# Mutations in a minibinder against a Photobacterium TIGR02444 family protein

The target was a TIGR02444 family protein from Photobacterium: MPNPAPDTLTDQTQAFWEFALTHYARPGVEQACLCLQDSYQGNVNLALLLHWLDTQAQALPADALPALLAALTDTDALLSHFRQLRRELKPGLAPTAYRKLLDFELALEKRQHRDLLAALARSCPAPHPAANQLNPQPPNLANYARKLGLPDTLLNQLRGAAPEGR

The starting binder had 64 residues: EDEDDEEDDALDDRSGALFRYRRIYRRRLARGDPEALALASDDESSDEFLASQLRSVLELIRSQ

In silico complex, binder last:
């Protein structure tokens, strides 16, 4: 019964951060994230976490999504206020000073990753084995998308699927 | 001058600015930029790091 060390959360935060940076580079993903945020009131970092867990075939317990949503509260408030401040300050700042605002905002985004992973660890203290069912459970991201009413095309773009046709 | 920083000046600054900045950050990280590496460090989401970053930002703004 070892207690998770702080290094374990830090290691997972680093891995998730690296996943997210790589995933943003896939065609269409940045635009899909913007649409999720602006048109569907979704949280981009939560969507990325759920996708990351899907790529690892990790099942979430039934109470995990509410706990993850609650974990967004502090950093969502900070990011919302800081973004407004950043926009107001931009005309009076040299480009290098403006970049420092963007660096800080990015640090707040990484803190949101850590907060989500901490909430996940509290909700899933031991790895859940794959369900012993013939059909796998619905993917974590798809469940969130259904909650938000996302069209399937946007869900596919969030996954980094090619926008090409049939 | 860094051409990546000049691209930021040309962009629409609404909700998309940070998403575009992530692309610039990835290039800085790939080049070994020390400030980008510091943000990528395992310990750099701590309260102490965030407080130090905010103080650095505020000092830079005051010096404008």
């Amino acid at each position: 019964m070892p207690n998770p060390a702080p290094d374990t959360l830090t290691d997972q935060t680093q891995a998730f951060w690296e996943f997210a940076l790589t995933h943003y580079a896939r065609p269409g993903v940045e635009q899909a994230c913007l649409c999720l945020q602006d048109s569907y009131q979704g949280n981009v970092n939560l969507a990325l976490l759920l996708h990351w867990l899907d790529t690892q075939a990790q099942a979430l317990p039934a109470d995990a999504l509410p706990a993850l949503l609650a974990a967004l509260t502090d950093t969502d408030a900070l990011l919302s206020h800081f973004r407004q401040l950043r926009r107001e300050l931009k005309p009076g700042l040299a480009p290098t000073a403006y970049r420092k605002l963007l660096d800080f905002e990015l640090a707040l985004e990484k803190r949101q990753h850590r907060d989500l992973l901490a909430a996940l660890a509290r909700s899933c203290p031991a790895p859940h084995p794959a369900a012993n069912q013939l059909n796998p459970q619905p993917p974590n991201l798809a469940n969130y998308a259904r909650k938000l009413g996302l069209p399937d095309t946007l869900l596919n773009q969030l996954r980094g699927a090619a926008p090409e046709g049939r | 001058e860094d051409e990546d920083d000049e691209e930021d000046d040309a962009l629409d600054d609404r909700s998309g600015a940070l998403f575009r900045y992530r692309r610039i950050y990835r290039r800085r990280l790939a080049r070994g930029d020390p400030e980008a590496l510091a943000l990528a460090s395992d310990d750099e989401s701590s309260d102490e790091f965030l407080a130090s970053q905010l103080r650095s930002v505020l000092e830079l703004i005051r010096s404008q």

The site was largely helical, mixing nonpolar target residues such as Leu21, Phe104 and Leu106 with charged ones such as Arg99, Asp103 and Arg111. The binder met it mainly through its second and fourth helices. All structures and binding effects described here were predicted by computation, and none was measured.

Each round was compared with the parent, the best design up to that point. Mutated residues always belong to the binder.

## Round 1: Asp13 to Trp

Asp13 to Trp was predicted to be tolerated. The loop aspartate had formed a salt bridge with target Lys90 and a hydrogen bond to target Tyr98, whereas tryptophan lay against target Arg87. Binder Asp9 took up a salt bridge with that lysine, which may have offset the loss. The parent was kept.

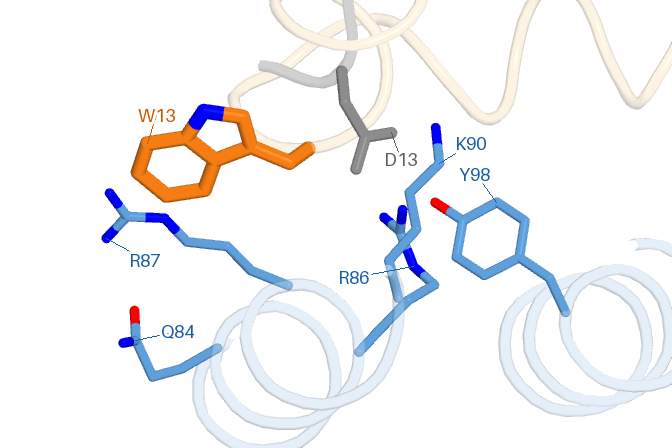
Asp13 to Trp near target Arg87, Lys90 and Tyr98, with the old side chain gray, the new one orange and target residues blue. Throughout, dashed lines are the polar contacts of just the one model drawn; the description keeps to bonds found in a majority of the models.

## Round 2: Asp5 to Glu and Glu59 to Ser

Asp5 to Glu with Glu59 to Ser left predicted binding about the same. Although equal in charge, glutamate did not maintain the salt bridge from Asp5, in helix 1, to target Arg99, suggesting that this pairing was dispensable. Position 59, in helix 4, made no lasting contact before or after. Neither mutation was retained.

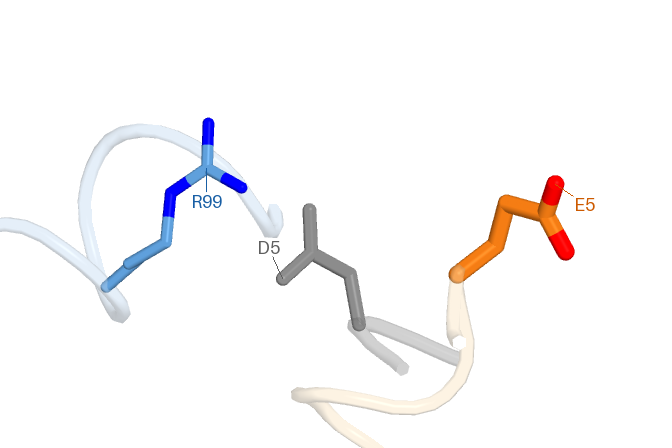
Asp5 to Glu beside target Arg99.

## Round 3: Phe49 to Leu

Phe49 to Leu was predicted to be damaging and was dropped. The helix 4 phenylalanine had only grazed target Ala107, and the variant could not be placed reliably, so the contacts did not explain the result. The ring may have supported the binder's own fold.

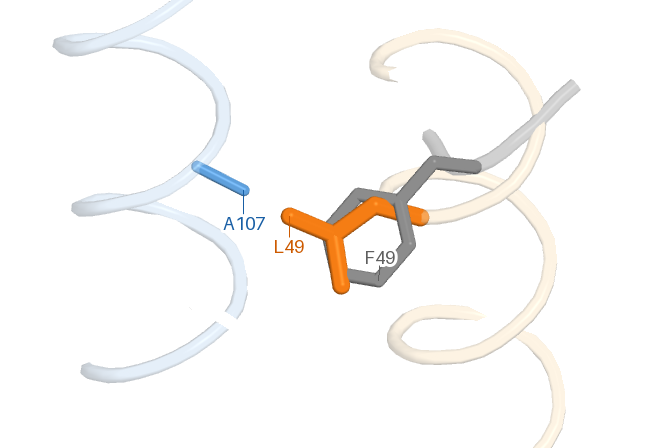
Phe49 to Leu beside target Ala107.

## Round 4: Asp5 to Ser and Asp47 to Leu

Together, Asp5 to Ser and Asp47 to Leu were predicted to be harmless. Position 5 lost its salt bridge to target Arg99, and position 47, in helix 4, traded one with target Arg111 for a glancing contact. Binder Asp9 again paired with target Lys90. Neither lost bridge appeared essential, and the parent stood.

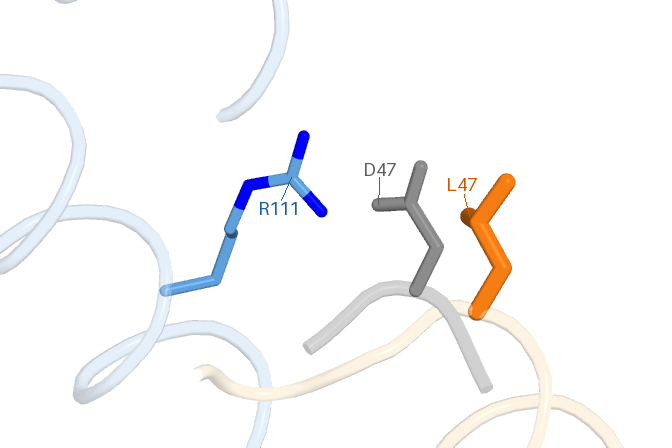
Asp47 to Leu beside target Arg111.

## Round 5: Tyr25 to Asp

Predicted binding was weaker with Tyr25 to Asp, which was discarded. The helix 2 tyrosine had rested against target Leu21 and Leu106, and the variant's position was uncertain. A short, charged side chain was probably a poor substitute for a ring covering these leucines.

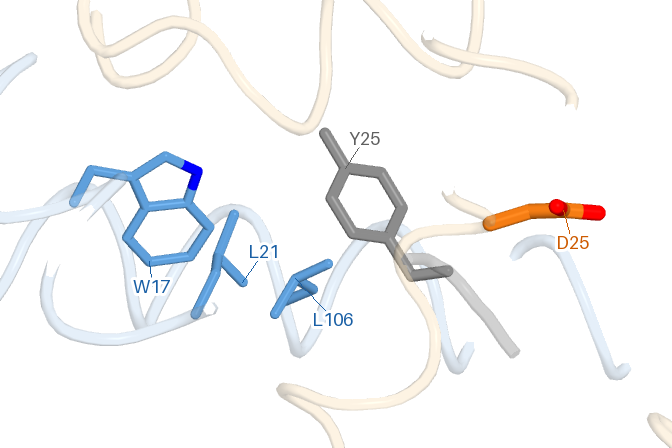
Tyr25 to Asp with target Trp17, Leu21 and Leu106.

## Round 6: Ala17 to Phe and Ile61 to Gln

Ala17 to Phe with Ile61 to Gln was predicted to destabilize the complex. Ala17, in helix 2, had brushed target Arg86 and Tyr98, while Ile61, in helix 4, had leaned on target Leu93. No dependable arrangement emerged. Crowding at position 17 or added polarity at 61 could have been responsible, and both mutations were dropped.

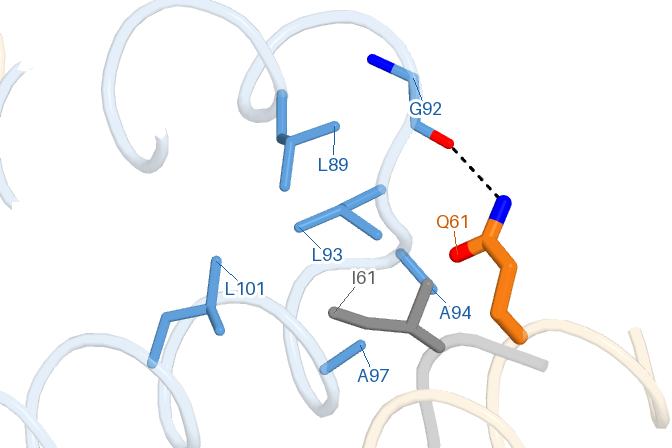
Ile61 to Gln near target Leu89, Leu93 and Leu101.

## Round 7: Phe19 to Glu and Asp42 to Gly

The pair Phe19 to Glu and Asp42 to Gly was predicted to be harmful and was not kept. Phe19, in helix 2, had sat against target Cys33, Leu34 and Val44, whereas the loop residue Asp42 had only skimmed target Gln14 and Lys110. Putting a charge on a nonpolar patch seemed the likelier cause, but the variant's interface was unresolved and neither mutation was tested alone.

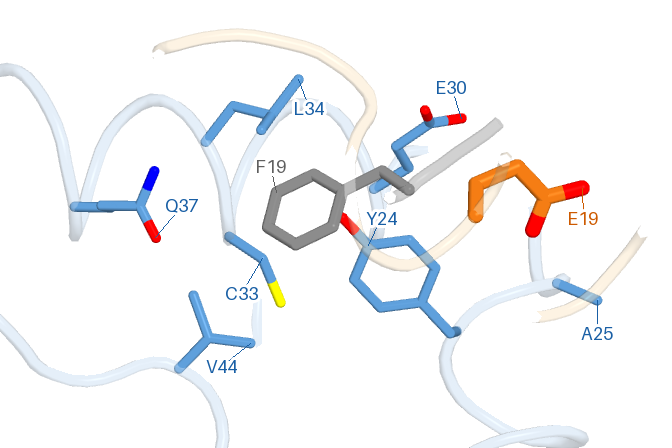
Phe19 to Glu among target Cys33, Leu34 and Val44.

## Round 8: Glu35 to Asp and Ser45 to His

Glu35 to Asp with Ser45 to His was predicted to be tolerated. The shorter acid in helix 3 lost a salt bridge to target Lys100 but also escaped the like charge of target Asp103. The loop histidine kept serine's contacts with target Arg111 and Arg114, reached target Lys110 and added a backbone hydrogen bond with target Arg111. The binder shifted, and its Tyr21 lost a hydrogen bond to target Asp103. Gains and losses apparently balanced, and the parent remained.

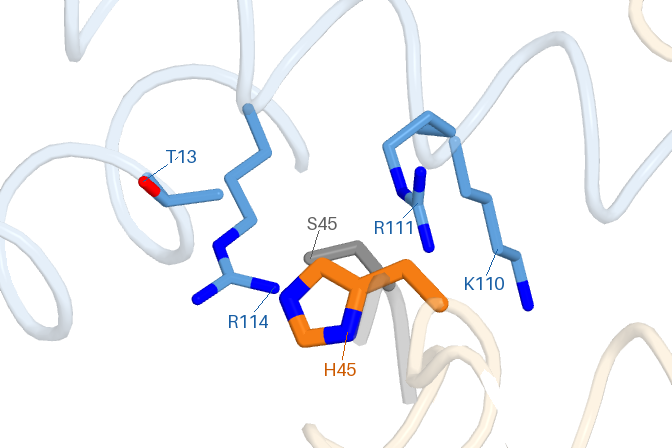
Ser45 to His with target Lys110, Arg111 and Arg114.

## Round 9: Arg28 to Ile

Arg28 to Ile was predicted to be severely damaging and was rejected. The helix 2 arginine had formed a salt bridge with target Asp103, despite lying near the positive charge of target Arg99. Isoleucine cannot make that bridge, a plausible cause, although the variant gave no trustworthy structure to confirm it.

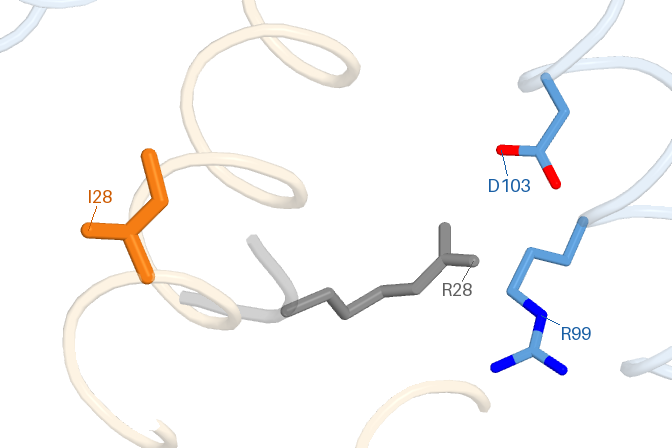
Arg28 to Ile with target Arg99 and Asp103, the variant overlaid on the parent's pose.

## Round 10: Leu18 to Ser

Leu18 to Ser made little difference to predicted binding. The helix 2 leucine had pressed against target Glu105 and Glu109, and serine hydrogen-bonded to both and to target Arg83. In these charged surroundings, polar bonds probably compensated for the lost bulk. The parent kept its leucine.

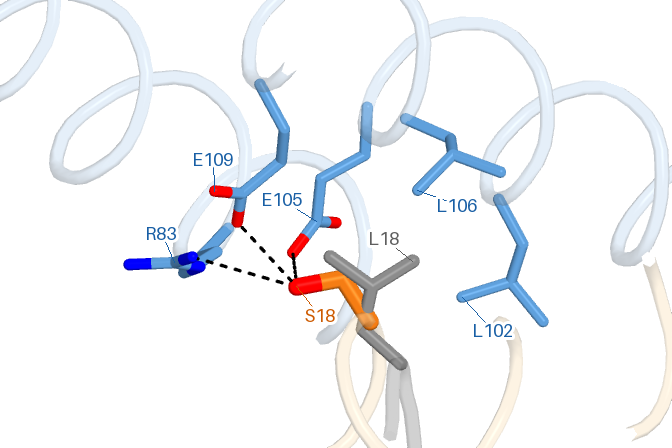
Leu18 to Ser with target Arg83, Glu105 and Glu109.

## Round 11: Leu18 to Met and Tyr21 to Ile

With Leu18 to Met and Tyr21 to Ile, predicted binding was weaker, and neither was adopted. Tyr21, in helix 2, had spanned target Arg99, Leu102, Asp103 and Leu106 and hydrogen-bonded to the aspartate. The variant lacked a well-defined placement. Because position 18 had accepted serine, loss of the broad ring was the more plausible cause, though methionine could not be excluded.

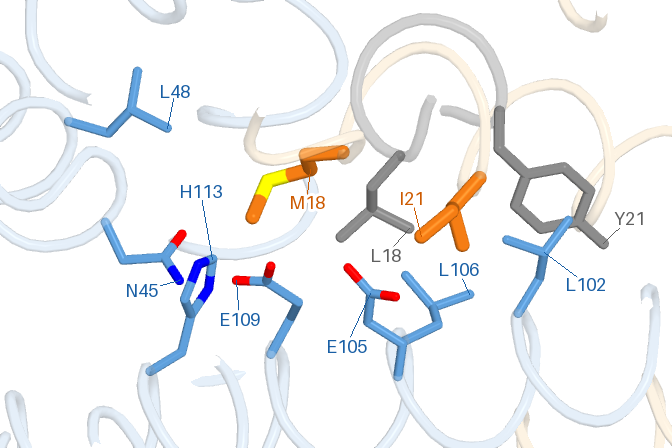
Leu18 to Met and Tyr21 to Ile near target Leu102, Glu105, Leu106 and Glu109.

## Round 12: Ser15 to Gln

Ser15 to Gln was predicted to be harmless. This loop position exchanged a hydrogen bond to target Asp38 for contact with target Leu34. The binder moved, its Ala17 replacing Leu18 against target Glu105 and its Tyr21 losing the hydrogen bond to target Asp103. The exchange seemed roughly even, and the parent was unchanged.

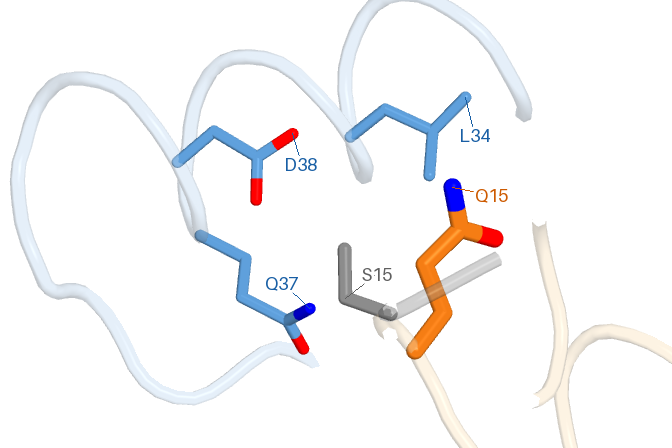
Ser15 to Gln with target Leu34, Gln37 and Asp38.

## Round 13: Ser15 to Arg and Val57 to Tyr

Ser15 to Arg with Val57 to Tyr was predicted to destabilize the complex greatly, and both were discarded. Ser15 had bonded to target Asp38, and Val57, in helix 4, had fitted against target Lys100 and Leu101. Tyrosine may have been too large there, but the variant could not be positioned with confidence, and arginine may have contributed.

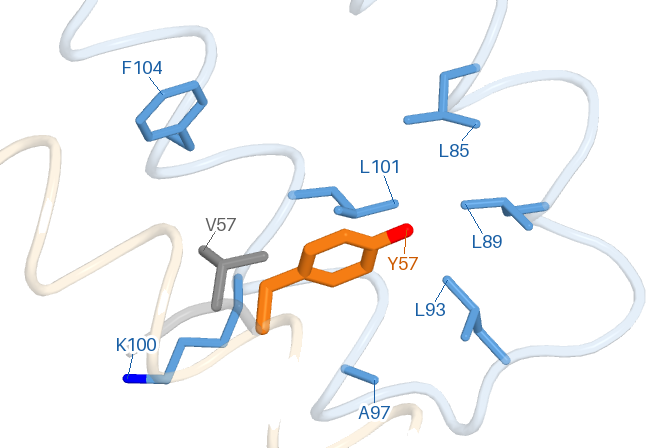
Val57 to Tyr near target Lys100, Leu101 and Phe104.

## Round 14: Asp8 to Ala

Asp8 to Ala was predicted to be highly advantageous, and the variant became the parent. The aspartate had made only marginal contact with target Lys90 and Leu102. Alanine settled against target Arg99, while binder Asp5 gained contacts with target Pro95 and Thr96, including a hydrogen bond to the threonine. A small, uncharged, helix-favoring residue probably let helix 1 seat more closely.

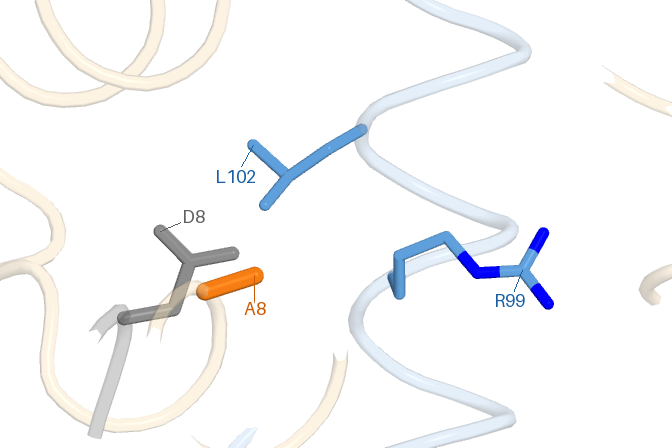
Asp8 to Ala with target Arg99 and Leu102.

## Round 15: Glu44 to Gly

Predicted binding was stronger with Glu44 to Gly, which joined Ala8 in the parent. The loop glutamate had scarcely reached target Thr10 and Arg114. Glycine made a backbone hydrogen bond with target Arg111, perhaps because its flexibility let the loop adjust. Binder Arg20 also gained a salt bridge with target Glu30.

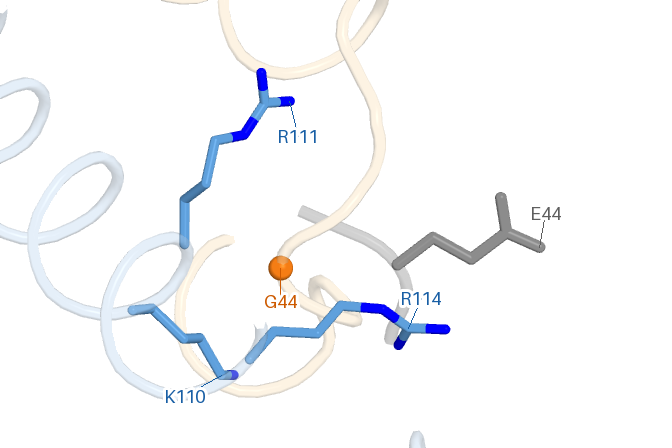
Glu44 to Gly with target Lys110, Arg111 and Arg114, the old binder overlaid on the new pose.

## Round 16: Val57 to Gln

Val57 to Gln was predicted to be very harmful and was dropped. Glutamine kept valine's contacts with target Lys100 and Leu101 and added a hydrogen bond to the lysine's backbone. However, binder Ser56 lost its hydrogen bond to that lysine, and binder Arg20 its bridge to target Glu30. Confining a polar amide in partly nonpolar surroundings may have cost more than the new bond returned.

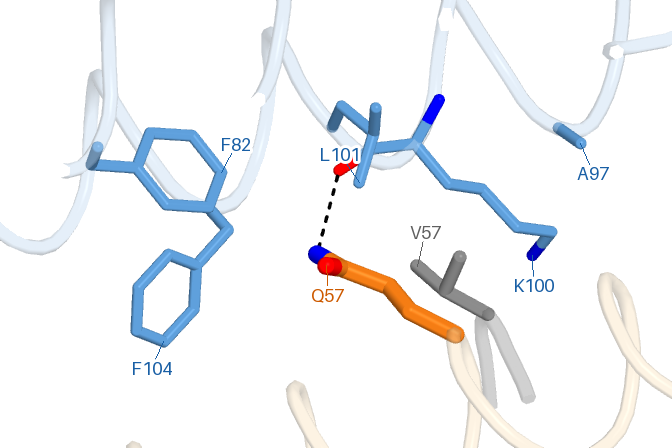
Val57 to Gln near target Lys100, Leu101 and Phe104.

## Round 17: Val57 to Ile and Leu60 to Ala

Val57 to Ile with Leu60 to Ala was predicted to be helpful, and both were carried forward. Isoleucine kept the contacts with target Lys100 and Leu101 and extended to target Phe104. One helical turn along, alanine retained leucine's contacts with target Ala97 and Lys100 but not Thr96. Slightly more nonpolar bulk at position 57 may have improved the fit, although neither mutation was isolated.

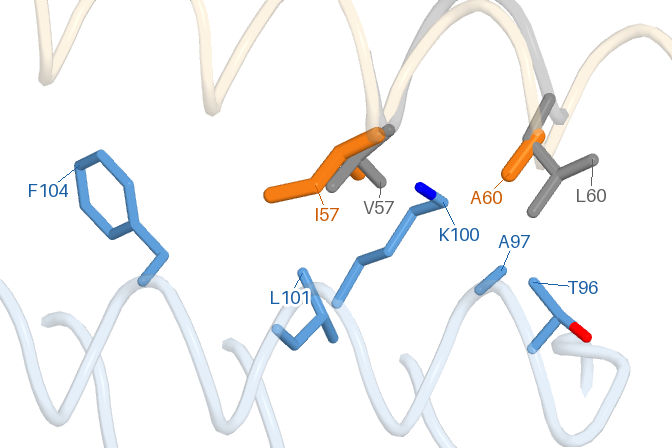
Val57 to Ile and Leu60 to Ala with target Thr96, Ala97, Lys100, Leu101 and Phe104.

## The design with Ala8, Gly44, Ile57 and Ala60

The best design combined Asp8 to Ala, Glu44 to Gly, Val57 to Ile and Leu60 to Ala. Its predicted binding was far stronger than that of the start, and its interface was modelled with confidence.

Its sequence was: EDEDDEEADALDDRSGALFRYRRIYRRRLARGDPEALALASDDGSSDEFLASQLRSILEAIRSQ

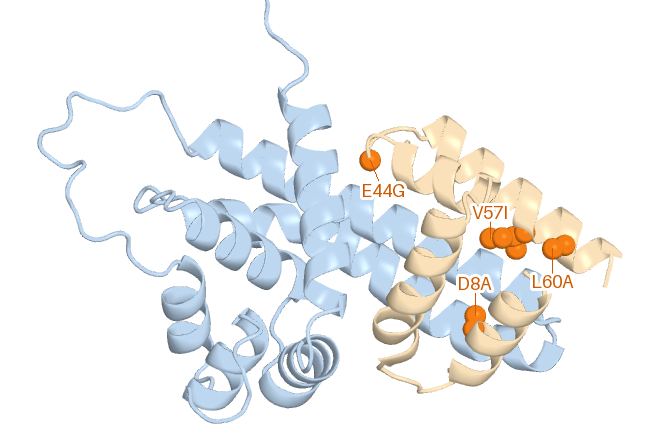
The final complex, with the target pale blue, the binder pale orange and side chains that differ from the start as orange spheres.

## What the predictions favored

The predictions favored keeping the aromatic face of binder helix 2: Phe19 on target Cys33, Leu34 and Val44, Tyr21 across target Leu102 and Leu106, and Tyr25 on target Leu21 and Leu106. Of these, only Tyr25 was tested alone. They also favored Arg28 opposite target Asp103 and, for unclear reasons, Phe49. Salt bridges from binder positions 5, 13, 35 and 47 appeared more expendable.

Elsewhere in the binder, they favored alanine at 8, glycine at 44 and a medium-sized, branched nonpolar residue at 57, facing target Leu101 and Phe104, with isoleucine faring best in combination with Ala60. They argued against acids on the nonpolar patches, removal of Arg28, and a polar or possibly a bulky side chain at position 57.